# Substitutions in a minibinder against a PqqD family protein

The target is a PqqD family protein from Chloroflexota.

Target sequence: MLKLRESIIVKSVGDEGIIVDMEKGQYISLNQTALEMIEAMRKSVDRKEVVLRLLDLMDVGRDTLEHDLNALCGRLIELDLVVEE

Starting binder sequence: QKIPAEDPENRFDLEDNRLVFRGKSINADLKEGEISERALYAMREVVAEELAKEFKEAGITEEKKETLIAPHKGKLRVAEITVKDNKASIKEL

In silico complex, binder last:
């Protein structure tokens, strides 16, 4: 399962969020949906749990959620914010 | 009380923003969709807090200054973080 690097800091800012990576000198802004997806990834032991948490939290169809979660994970890989565990 | 994520305008969004800090940045991009003023200030506070923690763990108490440069709204915003005695302050330049 993809896990966020321990070096990144996730911070909520109202309904939105940011990620700060002190090591790379990078920060990323997150809308509410992205923030909650990332928080679910941090709290969960596997993808099944991530999806169940997000379906419980969001008014979204499962197919849309899984597609968006895949896209989010792709972006996190591009930004080098995750490792495989 | 669910987040209405099915609507296209509420689907996830994240924007890659780079900052120049300790000479560590590949791209200081001024791209469309830059962060809010609130997010910029939150970023500065996080960096300041983490620097203070690093200095405390390393036993560094003398005054150190770090410069943060980040794109925001089509220009480069510059802040100076001063850490002394494990406390940080932030000043826009």
């Amino acid at each position: 399962m993809l896990k966020l690097r321990e070096s990144i800091i996730v911070k909520s800012v109202g309904d939105e969020g940011i990620i700060v990576d002190m090591e790379k000198g990078q920060y990323i802004s997150l809308n509410q949906t992205a923030l909650e997806m990332i928080e679910a990834m941090r709290k969960s032991v596997d993808r099944k749990e991530v999806v169940l948490r997000l379906l419980d939290l969001m008014d979204v169809g499962r197919d849309t959620l899984e597609h968006d979660l895949n896209a989010l994970c792709g972006r996190l890989i591009e930004l080098d914010l995750v490792v495989e565990e | 009380q669910k987040i209405p994520a099915e609507d296209p305008e509420n689907r996830f969004d994240l924007e890659d923003n780079r900052l120049v800090f300790r000479g560590k940045s590949i791209n200081a991009d001024l791209k469309e969709g830059e962060i809010s003023e609130r997010a910029l200030y939150a970023m500065r506070e996080v960096v300041a807090e983490e620097l203070a923690k690093e200095f405390k763990e390393a036993g560094i108490t003398e005054e150190k200054k770090e410069t943060l440069i980040a794109p925001h709204k089509g220009k480069l915003r510059v802040a100076e973080i001063t850490v002394k005695d494990n406390k940080a302050s932030i000043k826009e330049l």

All structures and binding outcomes here are computational predictions, and none comes from an assay.

Design 1. The prediction for binder substitutions D13->Y and V46->L is weaker binding than the starting design, which remains the running best. On the binder's first strand, D13 touches target N31 and hydrogen-bonds to it through the backbone, whereas tyrosine finds no lasting partner. On the first helix, leucine keeps valine's contacts with target I9, K11 and V20. The pose also shifts, bringing binder R11 to target M22 and K24. Losing the N31 link may matter, but neither substitution is tested alone.

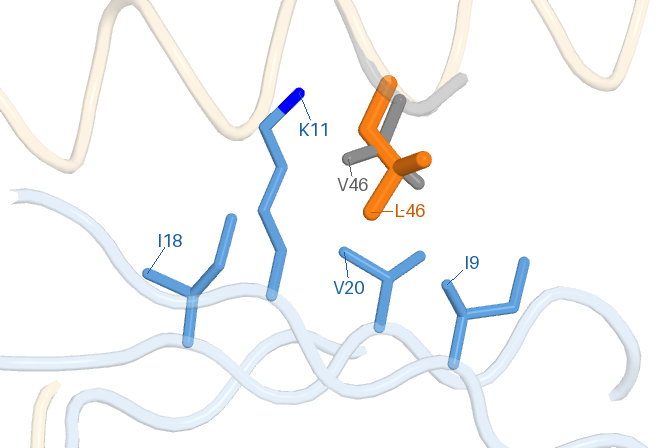
V46->L beside target I9, K11, I18 and V20, with the old side chain gray, the new one orange and target residues blue. The close-ups each come from a single predicted structure, whose polar contacts are dashed; the text goes by what most predictions agree on, which may be fewer bonds.

Design 2. Swapped into the running best, D16->F and S36->R greatly impair predicted binding. Binder D16, on the strand, only grazes target Y27, I28, R75 and L79, and loop residue S36 just reaches target E16. Both replacements are much larger and might crowd the interface, but the variant cannot be placed reliably, so there are no new contacts to check.

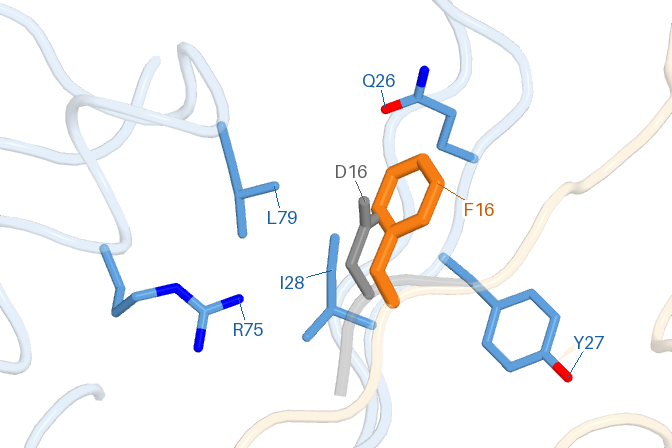
D16->F with target Q26, Y27, I28, R75 and L79.

Design 3. The complex formed with the binder bearing D16->V and L19->I is predicted to be tighter than with the running best. Where aspartate made only glancing contact, valine rests against target Q26, I28 and L79. Farther along the strand, isoleucine keeps leucine's backbone hydrogen bond to target G25 and its contacts with G25 and Y27, and adds Q26. Both new residues are beta-branched, a shape that favors strands, and valine removes a charge beside hydrophobic side chains. Either substitution could supply the gain, and both are carried forward.

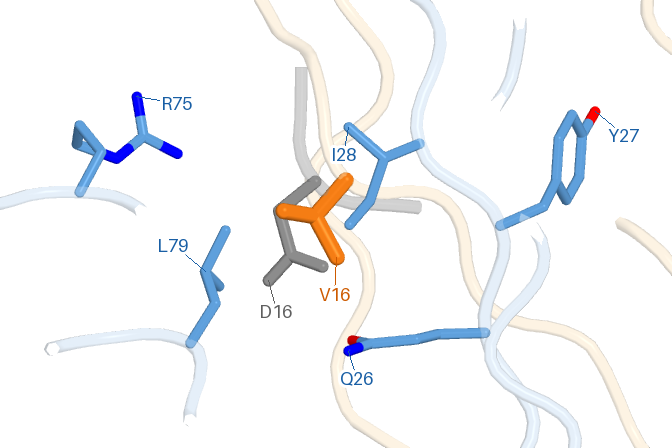
D16->V with target Q26, Y27, I28, R75 and L79.

Design 4. In the model, L14->I and V46->I render the binder less sticky toward the target, and neither is kept. Binder L14 reaches from the strand to target I28, L30, L72 and R75, but isoleucine retains only L30 and L72. At position 46, isoleucine preserves valine's contacts and adds target I18. The losses suggest that branching close to the backbone suits position 14 poorly.

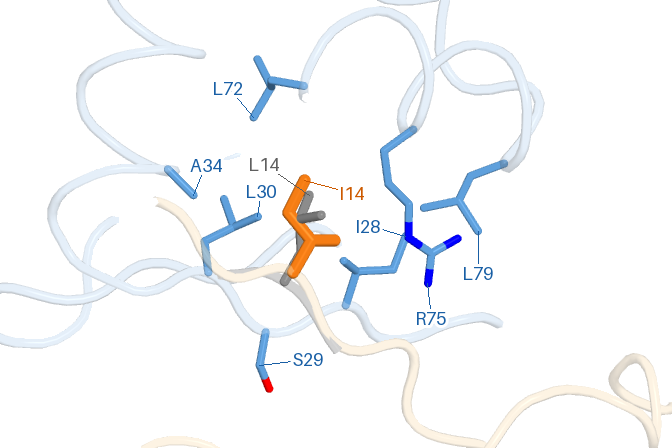
L14->I among target I28, L30, L72 and R75.

Design 5. L14->F with L40->A appears to impair predicted binding, so the running best stands. Phenylalanine keeps leucine's partners and also reaches target L79, while helix position 40 merely brushes target Y27 before and after. Elsewhere, binder D13 loses its packing against target N31, as does binder I26 against target Q26. The contacts give no clear explanation; the ring may fit awkwardly, or alanine may support the binder's fold less well.

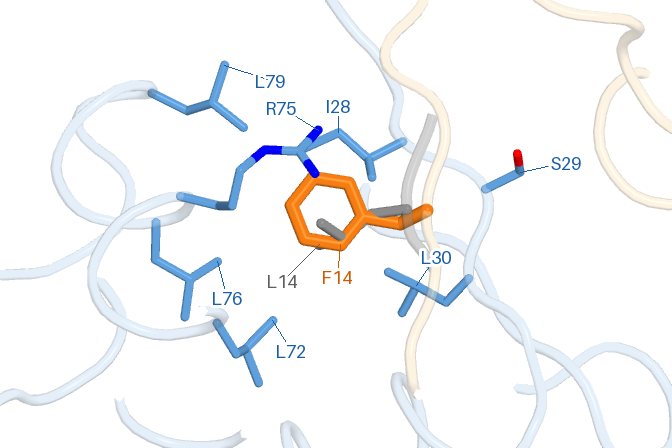
L14->F among target I28, L30, L72, R75 and L79.

Design 6. The substitutions under evaluation are S25->A and R38->F, and the resulting binder is predicted to be far looser than the running best. Binder loop residue S25 lies at the fringe of target K24, and helix residue R38 leans on target V13. No dependable bound arrangement emerges for the variant. Both substitutions remove polar groups, but which one does the damage is unresolved.

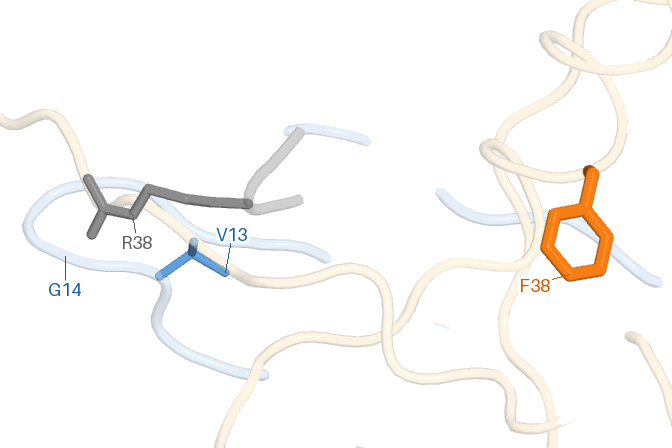
R38->F near target V13 and G14, with the variant laid onto the earlier design's pose.

Design 7. For I3->L and L14->A, the computed result is impaired binding, and both are set aside. Loop position 3 keeps its backbone hydrogen bonds to target L57 and D59 and its contact with Q32, trading E36 for T33 and M58. Alanine at 14 only skims target I28, S29, L30 and R75, and no longer reaches L72. A methyl group probably leaves this hydrophobic patch underfilled, although I3->L may contribute too.

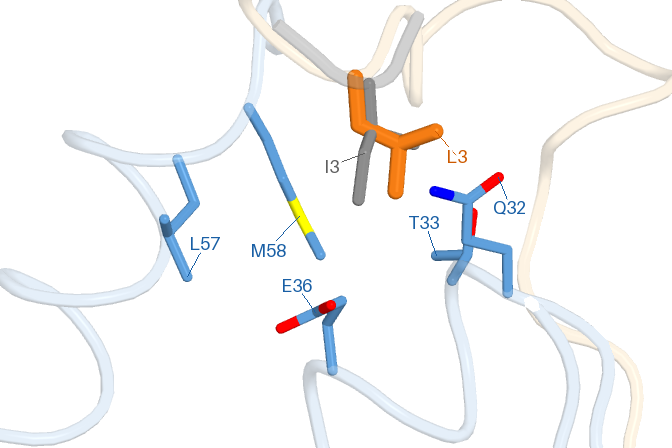
I3->L with target Q32, T33, E36, L57 and M58.

Design 8. Introduced into the running best, I26->Y and A39->Y sharply reduce predicted binding. Beforehand, binder loop residue I26 lies against target K24 and Q26, and helix residue A39 scarcely meets target V13 and I18. The variant has no trustworthy placement on the target. Tyrosine may be too bulky at either site, but that remains a guess.

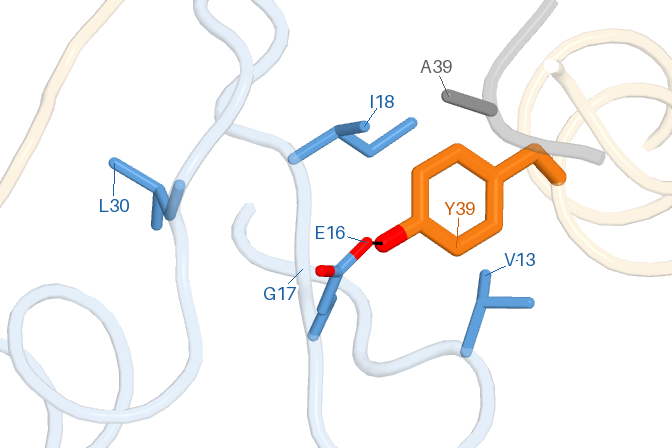
A39->Y near target V13, E16, G17 and I18.

Design 9. With K2->E and A39->D, the modelled complex is looser than with the running best. Binder K2 hydrogen-bonds to the backbone of target L55 and lies along L57, M58 and D59. Glutamate holds none of these, perhaps because target D59 repels it, and neighboring binder I3 loses its backbone bond to target L57. Aspartate at 39 gains contact with target I18 and a hydrogen bond to S29, and binder R38 forms a salt bridge with target E16, but these apparently do not compensate.

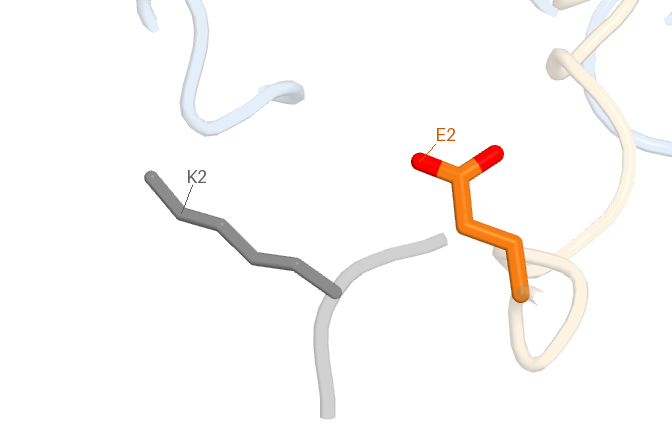
K2->E with the old binder laid onto the new pose and no target residue close enough to draw.

Design 10. Together, F12->M and V46->M make the binder much less sticky in the prediction. In the running best, binder loop residue F12 nestles among target helix residues T33, A34, M37, D68, A71 and L72, while binder V46 covers target I9, K11 and V20. Flexible methionines may substitute poorly for a rigid ring and a compact branch, though the variant's position is too uncertain to show this.

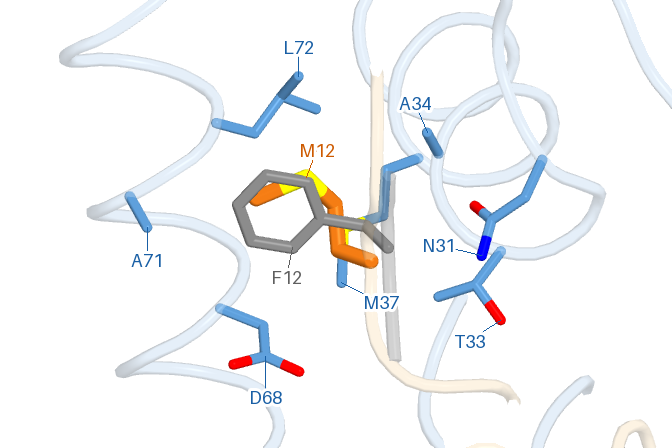
F12->M among target T33, A34, M37, D68, A71 and L72.

Design 11. N10->R and A42->L appear to weaken modelled binding severely, and neither is retained. Leucine on the helix makes fuller contact with target V13 and I18 than alanine did, and adds K11. In the loop, however, arginine loses the hydrogen bond from the backbone of binder N10 to target T33, and binder A5 lets go of target M58, D59 and V60. Disturbing this loop plausibly costs more than the added helix contacts return.

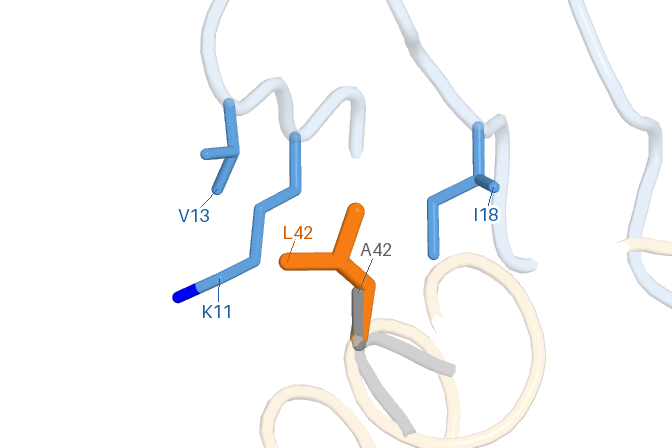
A42->L with target K11, V13 and I18.

Design 12. Here N17->H and A39->L are evaluated, and the result is a far tighter predicted binder than the running best. On the strand, histidine preserves asparagine's backbone pairing and contact with target Y27 and adds a hydrogen bond to target S29. On the helix, leucine settles against target V13 and I18, which alanine hardly reached. Binder M43 loses contact with target V20. The new polar bond and the hydrophobic filling may each help, and both substitutions are carried forward.

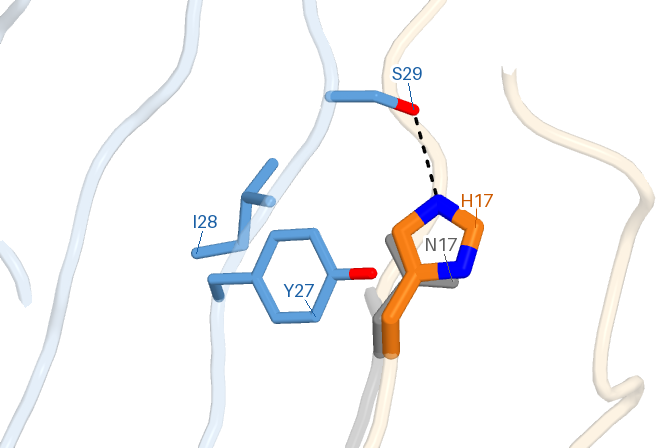
N17->H with target Y27, I28 and S29.

Design 13. The prediction for I26->E and R38->V is greatly impaired binding, so both are dropped. In the running best, binder I26 pairs its backbone with target K24 and touches K24 and Q26, while binder R38 meets target V13. The variant yields no credible complex. Designs 6 and 8 each alter one of these positions and end similarly, which hints that both are sensitive without isolating either.

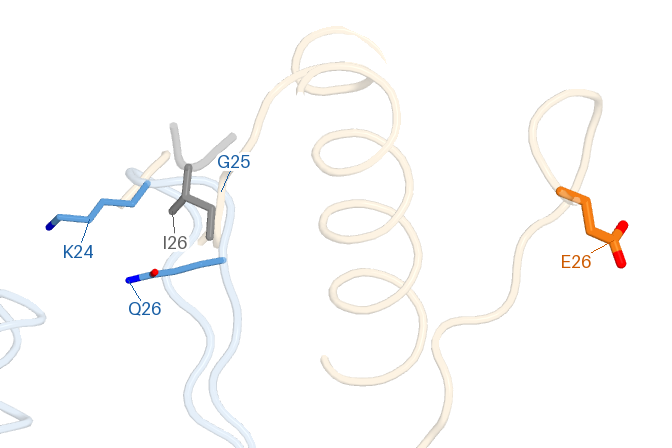
I26->E near target K24, G25 and Q26, with the variant laid onto the earlier design's pose.

Design 14. Placed in the running best, I35->L and E45->L leave predicted binding about the same, and they are not adopted. Loop position 35 gives up target Y27 for a faint contact with S29, and helix position 45 has no steady target partner in either form. Gains elsewhere, such as binder M43 against target I18, may offset losses that include the backbone bond from binder I19 to target G25.

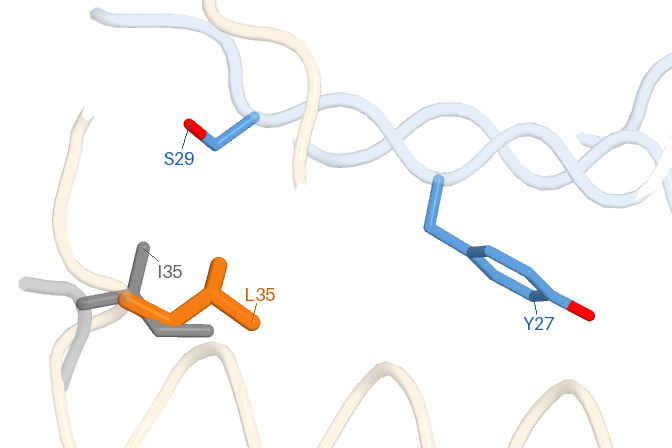
I35->L with target Y27 and S29.

Design 15. The complex bearing P4->T and L14->A is expected to be looser than that of the running best. Loop position 4 only grazes target D59 as either residue. Alanine at 14 gains a hydrogen bond from its backbone to target R75 but gives up leucine's contacts with I28, L30 and L72. The echo of design 7 strengthens the inference that leucine matters here, although removing proline could also loosen the loop.

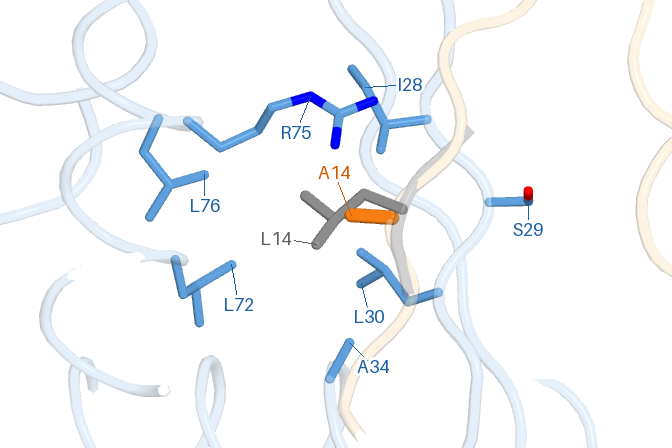
L14->A among target I28, L30, L72 and R75.

Design 16. As modelled, I3->L and I19->N render the binder far less sticky, and the running best stands. Leucine at 3 keeps the backbone bonds and exchanges target E36 for T33. Asparagine at 19 retains only target Y27, losing Q26 and the backbone pairing with G25, while binder I26 loses its backbone bond to target K24. Design 14 tolerates losing the G25 bond, so the wider loosening around a polar residue at 19 seems the likelier cause.

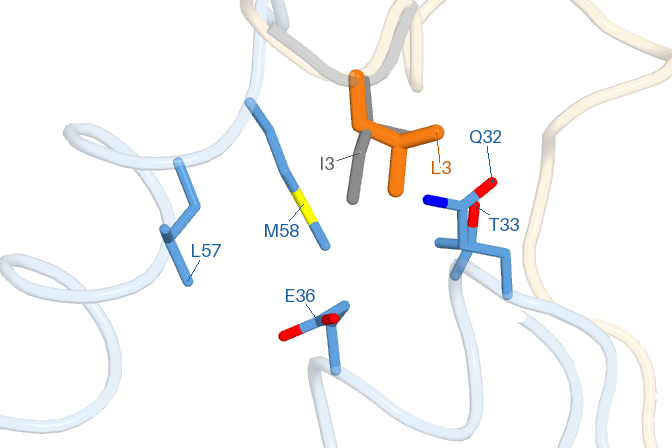
I3->L beside target Q32, T33, E36, L57 and M58.

Design 17. F21->M with I26->R appears to reduce computed binding, and neither is kept. Strand position 21 touches target M22 with either side chain, and binder L51 now reaches M22 too. Arginine at 26 stays against target K24 but loses the backbone bond to it and the contact with Q26. A positive charge beside that lysine may be unfavorable, though losing the ring at 21 could also count.

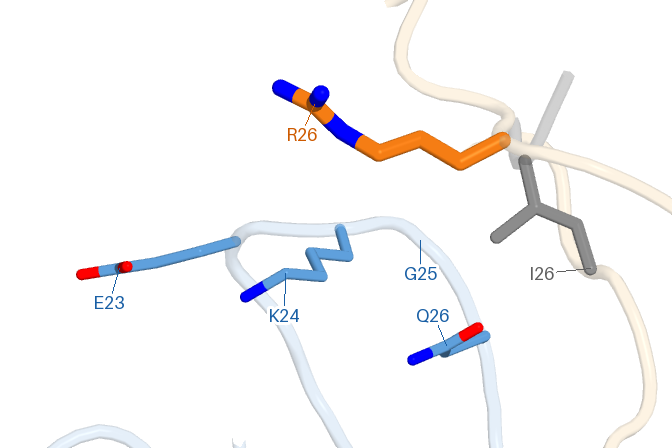
I26->R with target E23, K24, G25 and Q26.

The best design overall is design 12, which carries D16->V, N17->H, L19->I and A39->L. It is predicted to bind far better than the start, with a confidently modelled interface.

Final binder sequence: QKIPAEDPENRFDLEVHRIVFRGKSINADLKEGEISERLLYAMREVVAEELAKEFKEAGITEEKKETLIAPHKGKLRVAEITVKDNKASIKEL

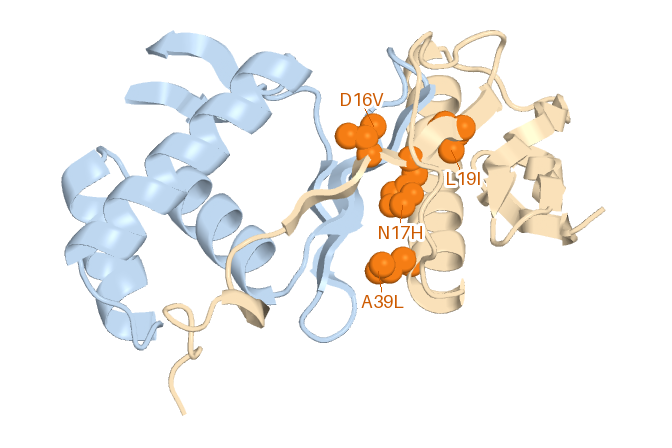
The final complex, with the target pale blue, the binder pale orange and side chains that differ from the start as orange spheres.

The predictions favor a binder whose strand pairs, through the backbone at positions 13, 15, 17 and 19, with target N31, S29, Y27 and G25. Along that strand they prefer leucine at 14 against target I28, L30 and L72, beta-branched hydrophobic residues at 16 and 19, and histidine at 17 within reach of target S29. On the helix, they favor leucine at 39 over target V13 and I18, and compact valine at 46. In the binder's opening loop, they favor aromatic F12 against the target's helices, R11 salt-bridged to target D68, and K2, I3, A5 and E6 holding the stretch around target D59.

The predictions argue against shrinking or reshaping binder L14, replacing F12 or R38, putting asparagine at 19, or introducing glutamate at 2, arginine at 10 or a charge at 26. Because every substitution comes paired with another, these preferences are inferences. Several designs gain contacts yet lose predicted affinity, so a new contact is most promising when the strand pairing and loop anchors survive alongside it.